# A nanobody against the Flammeovirga Pvc16 N-terminal domain-containing protein

The starting design is a 115-residue nanobody that sits across a helix and a nearby loop of its target, the Pvc16 N-terminal domain-containing protein from Flammeovirga.

Target sequence: MISILTEFLQNELIDLISTSGKNVKVHVGPIIGAEGEVHVMNAAGESLLLINLINLSEEIYGTVKMQPNATALNLKYMFSVSNNDNYLESLSILSDVIAFFTANHTYTPENGPGIEGLRQMNFKMFNMEDKDLSGVFISMGMKKIPTVFYECRMVTIKNATTAPIGGSLAGW

Starting design: QVQLQESGGGLVQAGGSLRLSCAVSGITSPIRSMYWYRQAPGKQRELVAIIYSNGRTFYADSAKGRFTISRDNTKNTVYLQMDNLKPEDTAVYYCNARTKRSRYWGQGTQVTVSS

Folding the sequences together gives this model.
């Protein structure tokens, strides 16, 4: 489910950027792997938009009280932009990411990723103190680059497999 | 009126192949992604594969290396090529299409893999 959500975000951002005419590579994960290998490099004049999941927690108390068969996850994503040749373009792309989530902050089963039992996803920007932000870049082996953070609150319902879908229910 | 019509299901022996098709009609908004799901009796429905409008694909672990999702934009049709089928692949397979605002389901096609 987390990989499906992350791929969904990657493809939504690819589609956004393709309509802008900007030359951007959208990559999930770090630039440098755990064994020091280079995972991604941008070409000359190409911007690199990175998507990283930096934290995950379960919301136990609120969701359990309201709907005991529902689960809420809080997923913290980091969106970072690099352009070695044009720093202002990296800021412009970061602005496009912010505008995307301003317009697309709530997802339902109708418009969201194909995650089974998904009830709702909500995206909200969160701020990180400068000292904590530096620690994130250091832990990921990255220099500090233009970055924004979004928390996704994802609500799923257990036992959704008993509900009819597509107008027919095999074995009802 | 939106219709998703699956076809290509049936009975096949283990190790065999099937090609599922899903023809989409009546959608006026751009289709952003198309999906194959499956549901075995008594089990939770699971994602099998995704194809996005940009041609990128995603596969569940159970499908990687054996299944291939593809799309024919001229016919508004998505395919699932299933190779090296196993009895565990026995399920009703559902096609799904997503626009920016809506999601549409087919009625499903039965795939049965005998040992």
């Amino acid at each position: 489910m987390i990989s499906i959500l992350t791929e969904f975000l990657q493809n939504e951002l690819i589609d956004l950027i393709s309509t802008s005419g900007k030359n951007v590579k959208v990559h999930v994960g770090p630039i440098i792997g755990a064994e020091g290998e280079v995972h991604v490099m941008n070409a000359a004049g190409e911007s690199l938009l990175l998507i990283n999941l930096i934290n995950l927690s379960e919301e136990i108390y609120g969701t359990v009280k309201m709907q005991p068969n529902a689960t809420a996850l809080n997923l913290k994503y980091m969106f970072s932009v690099s352009n070695n040749d044009n720093y202002l373009e990296s800021l412009s792309i970061l602005s496009d990411v912010i505008a995307f989530f301003t317009a697309n902050h709530t997802y339902t089963p109708e418009n969201g990723p194909g995650i089974e039992g998904l009830r709702q996803m909500n995206f909200k920007m969160f701020n990180m103190e400068d000292k904590d932000l530096s620690g994130v870049f250091i832990s990921m082996g990255m220099k500090k680059i233009p970055t924004v953070f979004y928390e996704c609150r994802m609500v799923t319902i257990k036992n959704a497999t008993t509900a009819p879908i597509g107008g027919s229910l095999a074995g009802w | 009126q939106v219709q998703l019509q699956e076809s290509g299901g049936g009975l096949v022996q283990a190790g065999g192949s099937l090609r599922l098709s899903c023809a989409v009609s009546g959608i006026t908004s751009p289709i952003r992604s198309m999906y194959w799901y499956r549901q075995a009796p008594g089990k939770q429905r699971e994602l099998v594969a995704i194809i996005y409008s940009n041609g990128r694909t995603f596969y569940a672990d159970s499908a990687k290396g054996r299944f291939t999702i593809s799309r024919d934009n001229t016919k508004n049709t998505v395919y699932l090529q299933m190779d090296n089928l196993k009895p565990e692949d026995t399920a009703v397979y559902y096609c799904n299409a997503r626009t920016k605002r809506s999601r549409y389901w087919g009625q499903g096609t039965q795939v049965t893999v005998s040992s």

Numbering runs sequentially along each chain and follows no antibody scheme. On the helix, binder Arg32 in CDR1 forms salt bridges with target Glu12 and Asp15, while CDR2 gathers around target Asn11. In CDR3, Arg98 reaches both helix and loop, and Arg103 holds the loop's backbone. Framework residues Tyr37 and Arg45 meet target Glu116.

All structures and outcomes here are computed, and none is measured in a laboratory. Each round makes substitutions in the template, meaning the best design so far.

## CDR1 and CDR2 along the target helix

Problem: Is R32L+Y52F predicted to be good or bad for binding?

Solution: Bad, by a large margin. In the template, Arg32 pairs with target Glu12 and Asp15, and Tyr52 rests against target Asn11. Leucine removes the charge, phenylalanine removes the hydroxyl, and the variant cannot be placed reliably on the target. Either loss could be responsible. The starting design remains the template.

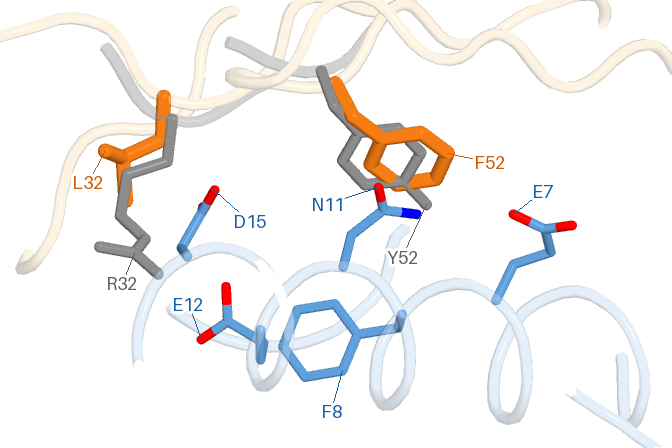
R32L+Y52F is laid onto the template's pose near target Asn11, Glu12 and Asp15, with old side chains gray, new ones orange and target residues blue. These views use one predicted model apiece and draw its polar contacts as dashes; the text goes by what most predictions agree on, which may be fewer bonds.

Problem: Does R32K+R56N outperform the template in predicted binding?

Solution: Yes, it outperforms. Binder Lys32 keeps both salt bridges to target Glu12 and Asp15, suggesting that either positive side chain suits this acidic patch. The shorter binder Asn56 gives up arginine's hydrogen bond to target Gln10 but still bonds to Asn11. These contacts do not explain the gain, and neither substitution can be credited alone. Both enter the template.

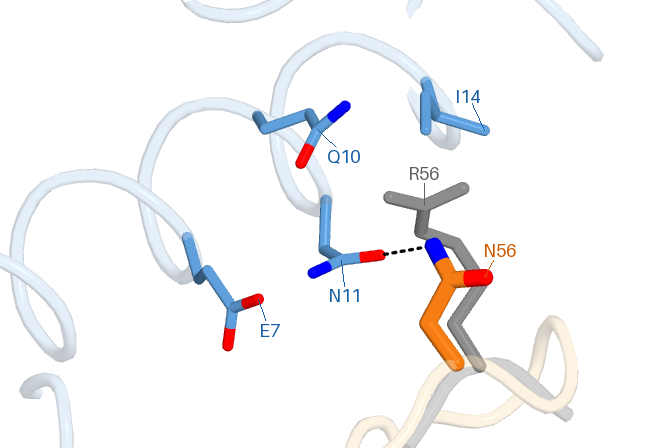
R56N is shown beside target Glu7, Gln10, Asn11 and Ile14.

## The centre of the interface and its flanks

Problem: If F58K+R98E were the only difference from the template, would predicted binding remain the same?

Solution: No, it would fall sharply. Binder Phe58 lies against target Ile4 and Glu7. Binder Arg98 contacts target Phe8 and Asn111, forms a salt bridge with Glu12 and hydrogen-bonds to the Asn111 backbone. The variant has no dependable placement. Glutamate plausibly repels target Glu12, though losing the aromatic ring may also matter.

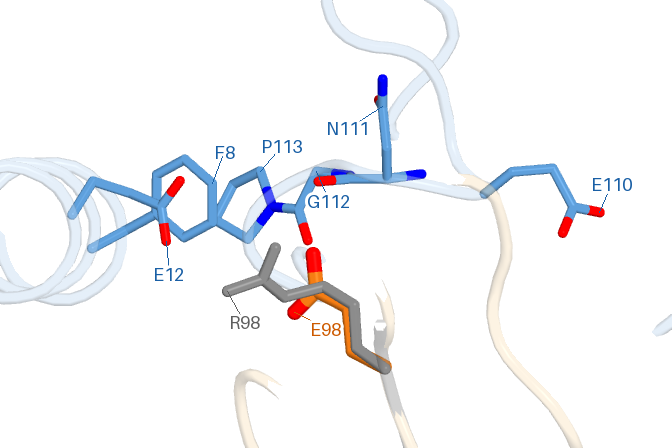
R98E is overlaid on the template's pose near target Phe8, Glu12 and Asn111.

Problem: Could K32E+R98Q boost predicted affinity?

Solution: No, it likely reduces binding greatly. Binder Lys32 and Arg98 supply the positive charges facing target Glu12, and Lys32 also pairs with target Asp15. With one charge reversed and the other neutralized, no convincing complex emerges. A poor electrostatic match to the acidic helix is a reasonable inference.

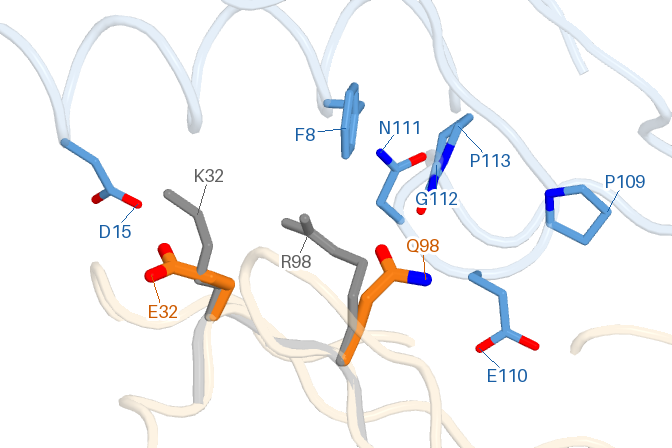
K32E+R98Q is superimposed on the template's pose near target Phe8, Asp15 and Asn111.

Problem: Would Y35H+F58H be expected to disrupt binding?

Solution: Yes, predicted binding weakens. Binder Tyr35 grazes the target loop from Gly112 to Gly114, whereas His35 grazes only Gly114. Binder His58 keeps phenylalanine's contacts with target Ile4 and Glu7 and adds a hydrogen bond to Glu7, while binder Trp105 gains contact with target Ile165. The contacts offer no clear cause, although histidine's smaller, more polar ring may cover nonpolar surface less well.

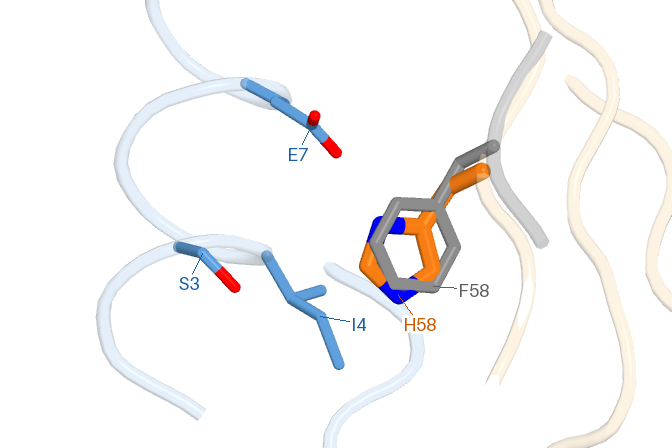
F58H appears beside target Ser3, Ile4 and Glu7.

Problem: Is Y52D good or bad for modelled binding?

Solution: Very bad. Binder Tyr52 lays its ring against target Asn11, and with aspartate there the nanobody finds no reliable position. This lone substitution shows that the site is sensitive. Aspartate probably sacrifices packing while bringing negative charge to an already acidic helix.

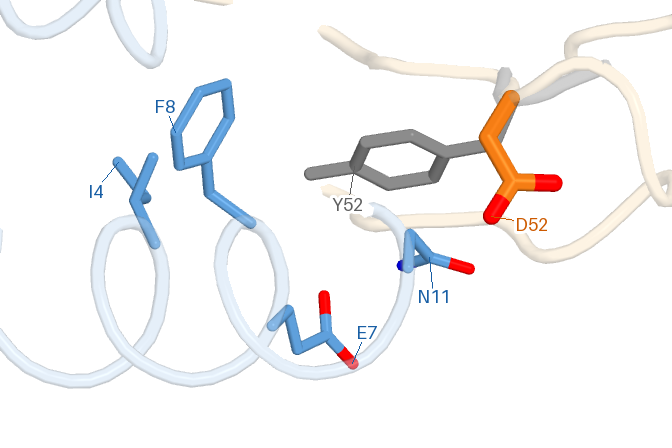
Y52D is laid onto the template's pose near target Glu7, Phe8 and Asn11.

## Facing the target loop

Problem: Does Y35W+R101S outperform the template in computed binding?

Solution: No, it falls far short. Where binder Tyr35 only skims the loop, tryptophan presses against target Ile4, Pro113 and Gly114. Binder Ser101, like the arginine it replaces, hardly reaches target Glu110 and Asn111. Elsewhere, binder Arg98 loses its packing against target Asn111, and binder Arg103 loses a backbone hydrogen bond to target Glu110. Either the larger ring or the altered CDR3 may unsettle the hold on the loop.

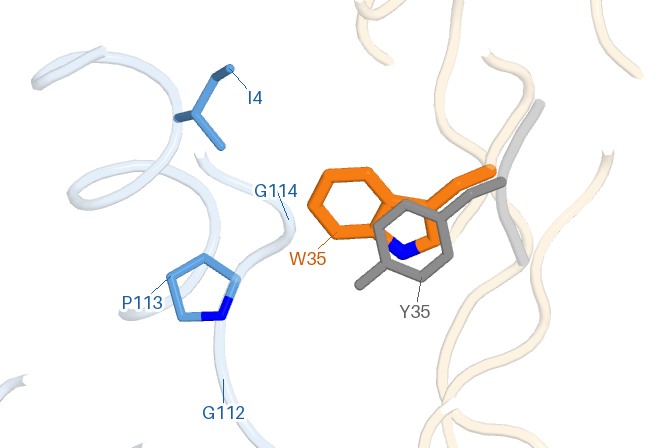
Y35W is shown with target Ile4, Gly112, Pro113 and Gly114.

Problem: If the template changed only by Y35R+R103Y, would predicted binding stay the same?

Solution: No, it would drop steeply. Binder Arg103 hydrogen-bonds to the backbone of target Pro109 and Gly112, and both packs against and bonds to Glu110. Binder Tyr35 touches the same loop lightly. The variant's placement is uncertain. Tyrosine probably cannot reproduce arginine's spread of hydrogen-bond donors, but the new charge at binder position 35 could contribute too.

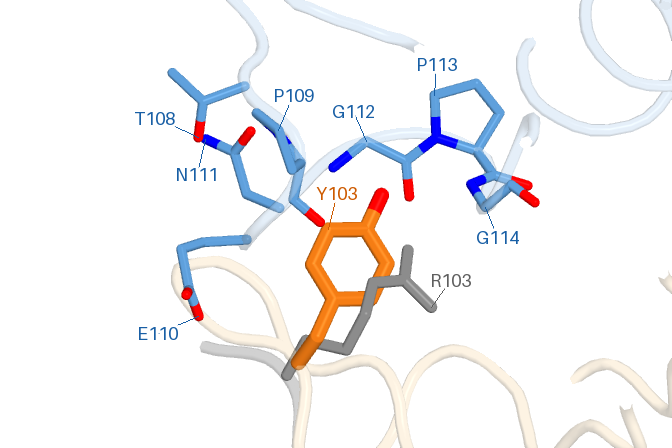
R103Y is overlaid on the template's pose beside target Pro109, Glu110 and Gly112.

Problem: Could R98L raise the expected affinity?

Solution: No, predicted binding is much weaker. Leucine still touches target Asn111 but loses arginine's packing against Phe8, salt bridge to Glu12 and hydrogen bond to the Asn111 backbone. Binder Lys32 also loses its salt bridge to target Asp15. Linking helix and loop seems to take arginine's reach and charged tip, which a short hydrophobic side chain lacks.

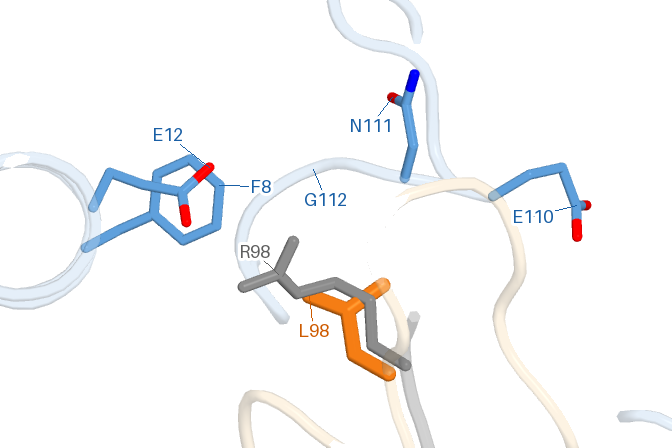
R98L appears among target Phe8, Glu12 and Asn111.

Problem: Would I50Y+R103K disrupt modelled binding?

Solution: Yes, severely. Binder Ile50 sits just within reach of target Ile4 and Pro113, while binder Arg103 bonds to the loop's backbone. No trustworthy arrangement is found for the variant. Tyrosine may crowd the interface, or lysine may keep the charge without matching arginine's hydrogen bonds. The template still carries only R32K+R56N.

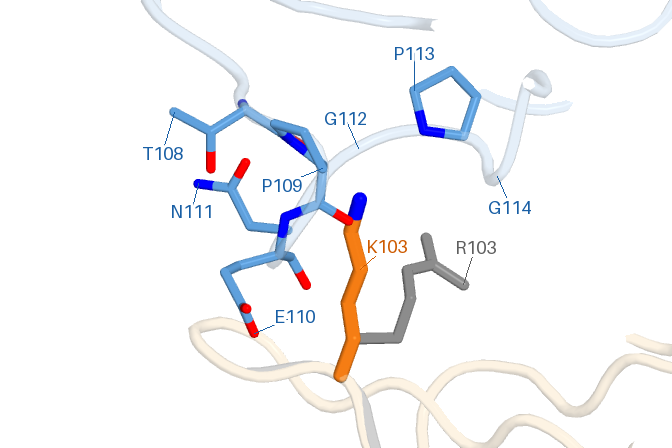
R103K is superimposed on the template's pose near target Pro109, Glu110 and Gly112.

## The CDR2 tip and the CDR3 arginines

Problem: Is N54S predicted to be good or bad for binding?

Solution: Good. Serine keeps asparagine's hydrogen bond to target Asn11 and adds packing against Ile14. Binder Ser53 gains a hydrogen bond to target Asp15 and binder Tyr35 settles onto target Pro113, although binder Phe58 loses its packing with target Glu7. The smaller polar side chain may let CDR2 sit more snugly on the helix. N54S joins the template.

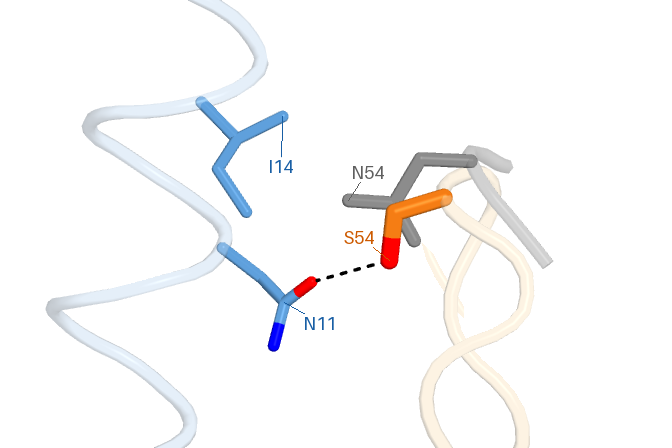
N54S is shown beside target Asn11 and Ile14.

Problem: Does S54W outperform the new template in predicted binding?

Solution: No, it underperforms badly. Tryptophan retains serine's contact with target Ile14 and reaches Asp15, but loses the hydrogen bond to Asn11. Packing also lapses between binder Tyr35 and target Pro113, and between binder Tyr52 and target Phe8. Bulk at this tip seems to shift the wider interface.

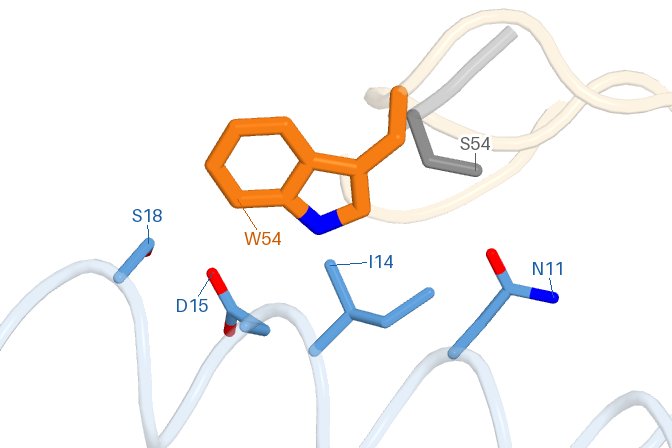
S54W appears with target Asn11, Ile14, Asp15 and Ser18.

Problem: With R98H+R103K as the only difference from the template, would computed binding remain the same?

Solution: No, it would decrease greatly. Binder Arg98 ties target Phe8 and Glu12 to Asn111, and binder Arg103 holds the neighbouring loop backbone. Without them, the complex cannot be modelled with confidence. Histidine is shorter and mostly neutral, and lysine lacks arginine's broad, flat tip, so either could undermine this network.

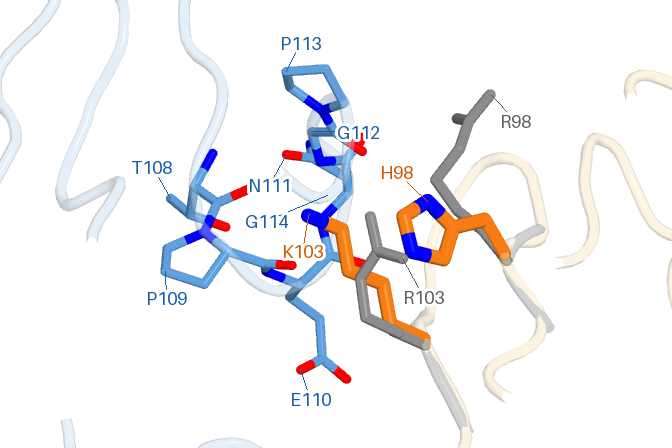
R98H+R103K is laid onto the template's pose along target Thr108 to Gly114.

Problem: Could S54Y boost predicted affinity?

Solution: No, it likely lowers it a great deal. Tyrosine lies against target Ile14 and Asp15 and hydrogen-bonds to Asp15 and Ser18. However, serine's bond to target Asn11 disappears, as does the bond from binder Ser53 to target Asp15. As with tryptophan, a large ring's new contacts apparently cannot replace the fit of a small polar residue.

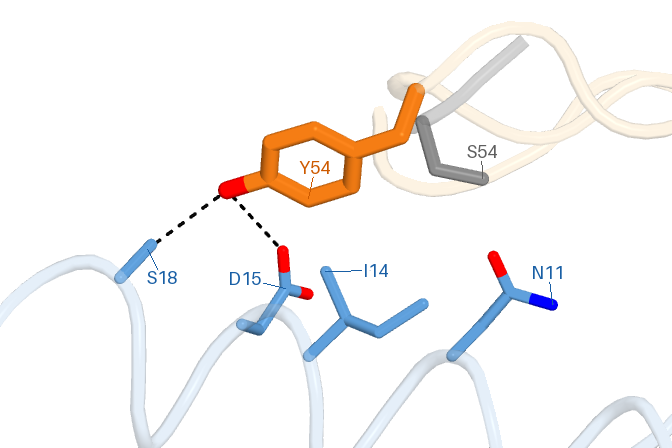
S54Y is shown with target Asn11, Ile14, Asp15 and Ser18.

## Binder position 52 and its surroundings

Problem: Would Y52L be expected to disrupt binding?

Solution: Yes, the predicted loss is large. In the current template, Tyr52 nestles against target Glu7, Phe8 and Asn11. The leucine variant has no well-defined docking position. Hydrophobicity alone therefore seems insufficient, and the site may need tyrosine's flat ring, its hydroxyl or both.

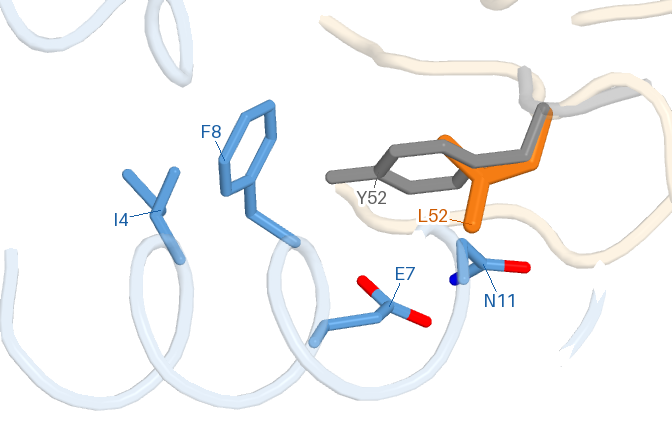
Y52L is overlaid on the template's pose near target Glu7, Phe8 and Asn11.

Problem: Is Y52I+T57K good or bad for predicted binding?

Solution: Bad, and markedly so. Branched isoleucine replaces the ring lying on target Glu7, Phe8 and Asn11, while lysine replaces a threonine that only brushes Glu7. The resulting placement is too uncertain to show any new charge pair. Losing tyrosine is a plausible cause given Y52L, but lysine's effect is not isolated.

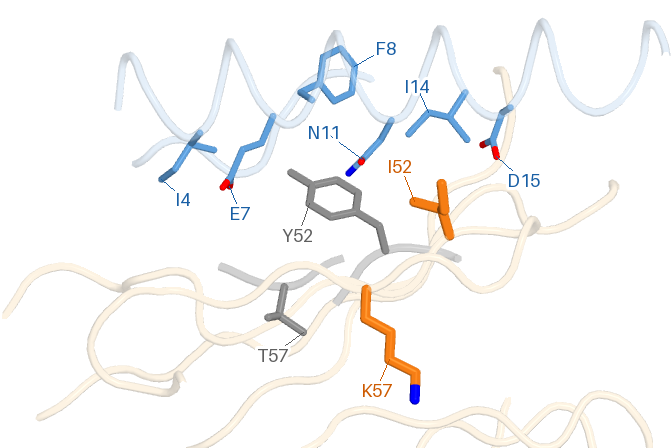
Y52I+T57K appears near target Glu7, Phe8 and Asn11.

Problem: Does Y35L+Y52S outperform the template in modelled binding?

Solution: No, it does far worse. Binder Tyr35 rests on target Pro113, and binder Tyr52 on target Glu7, Phe8 and Asn11. With both rings gone, no credible binding arrangement appears. The smaller side chains probably leave loop and helix less well covered, though their shares cannot be separated. The template is unchanged.

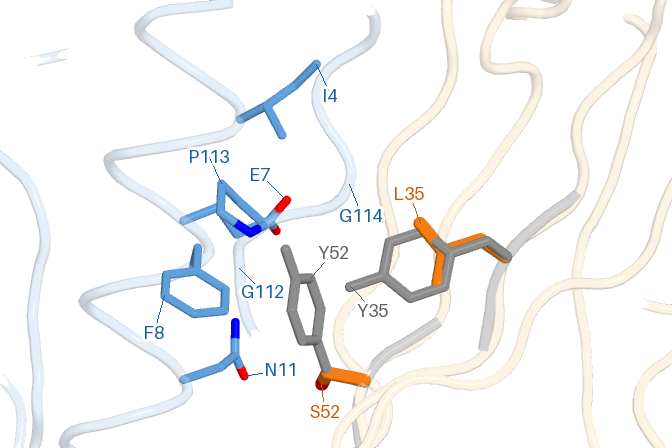
Y35L+Y52S is superimposed on the template's pose near target Glu7, Phe8, Asn11 and Pro113.

## The whole interface

The best design carries R32K+N54S+R56N. It is predicted to bind far better than the starting design, and its interface is modelled with confidence.

Final design: QVQLQESGGGLVQAGGSLRLSCAVSGITSPIKSMYWYRQAPGKQRELVAIIYSSGNTFYADSAKGRFTISRDNTKNTVYLQMDNLKPEDTAVYYCNARTKRSRYWGQGTQVTVSS

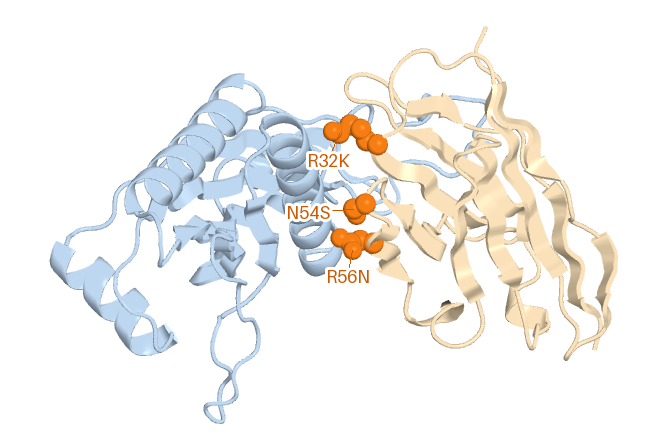
The final complex shows the target in pale blue and the binder in pale orange, with the R32K+N54S+R56N side chains as orange spheres.

The predictions favor positive charge facing target Glu12 and Asp15, supplied by lysine or arginine at binder position 32. They favor arginine at binder position 98 to span helix and loop. Arginine also appears preferable at binder position 103, where it bonds to the loop's backbone, although it is only ever replaced alongside another residue.

In CDR2, they favor tyrosine at position 52 and a small polar residue at 54, with serine the best tried. Binder Ser54 and Asn56 hydrogen-bond to target Asn11, and binder Ser53 to target Asp15. Around them, binder Tyr35 covers target Pro113, binder Leu47 and Phe58 cover target Ile4, and the untested framework residues Tyr37 and Arg45 meet target Glu116.

The predictions disfavor acidic residues facing the helix, bulky rings at binder position 54, and replacing binder Tyr52 or Arg98. Added contacts are no guarantee of improvement, especially when they come at the cost of existing ones to target Asn11 or the loop.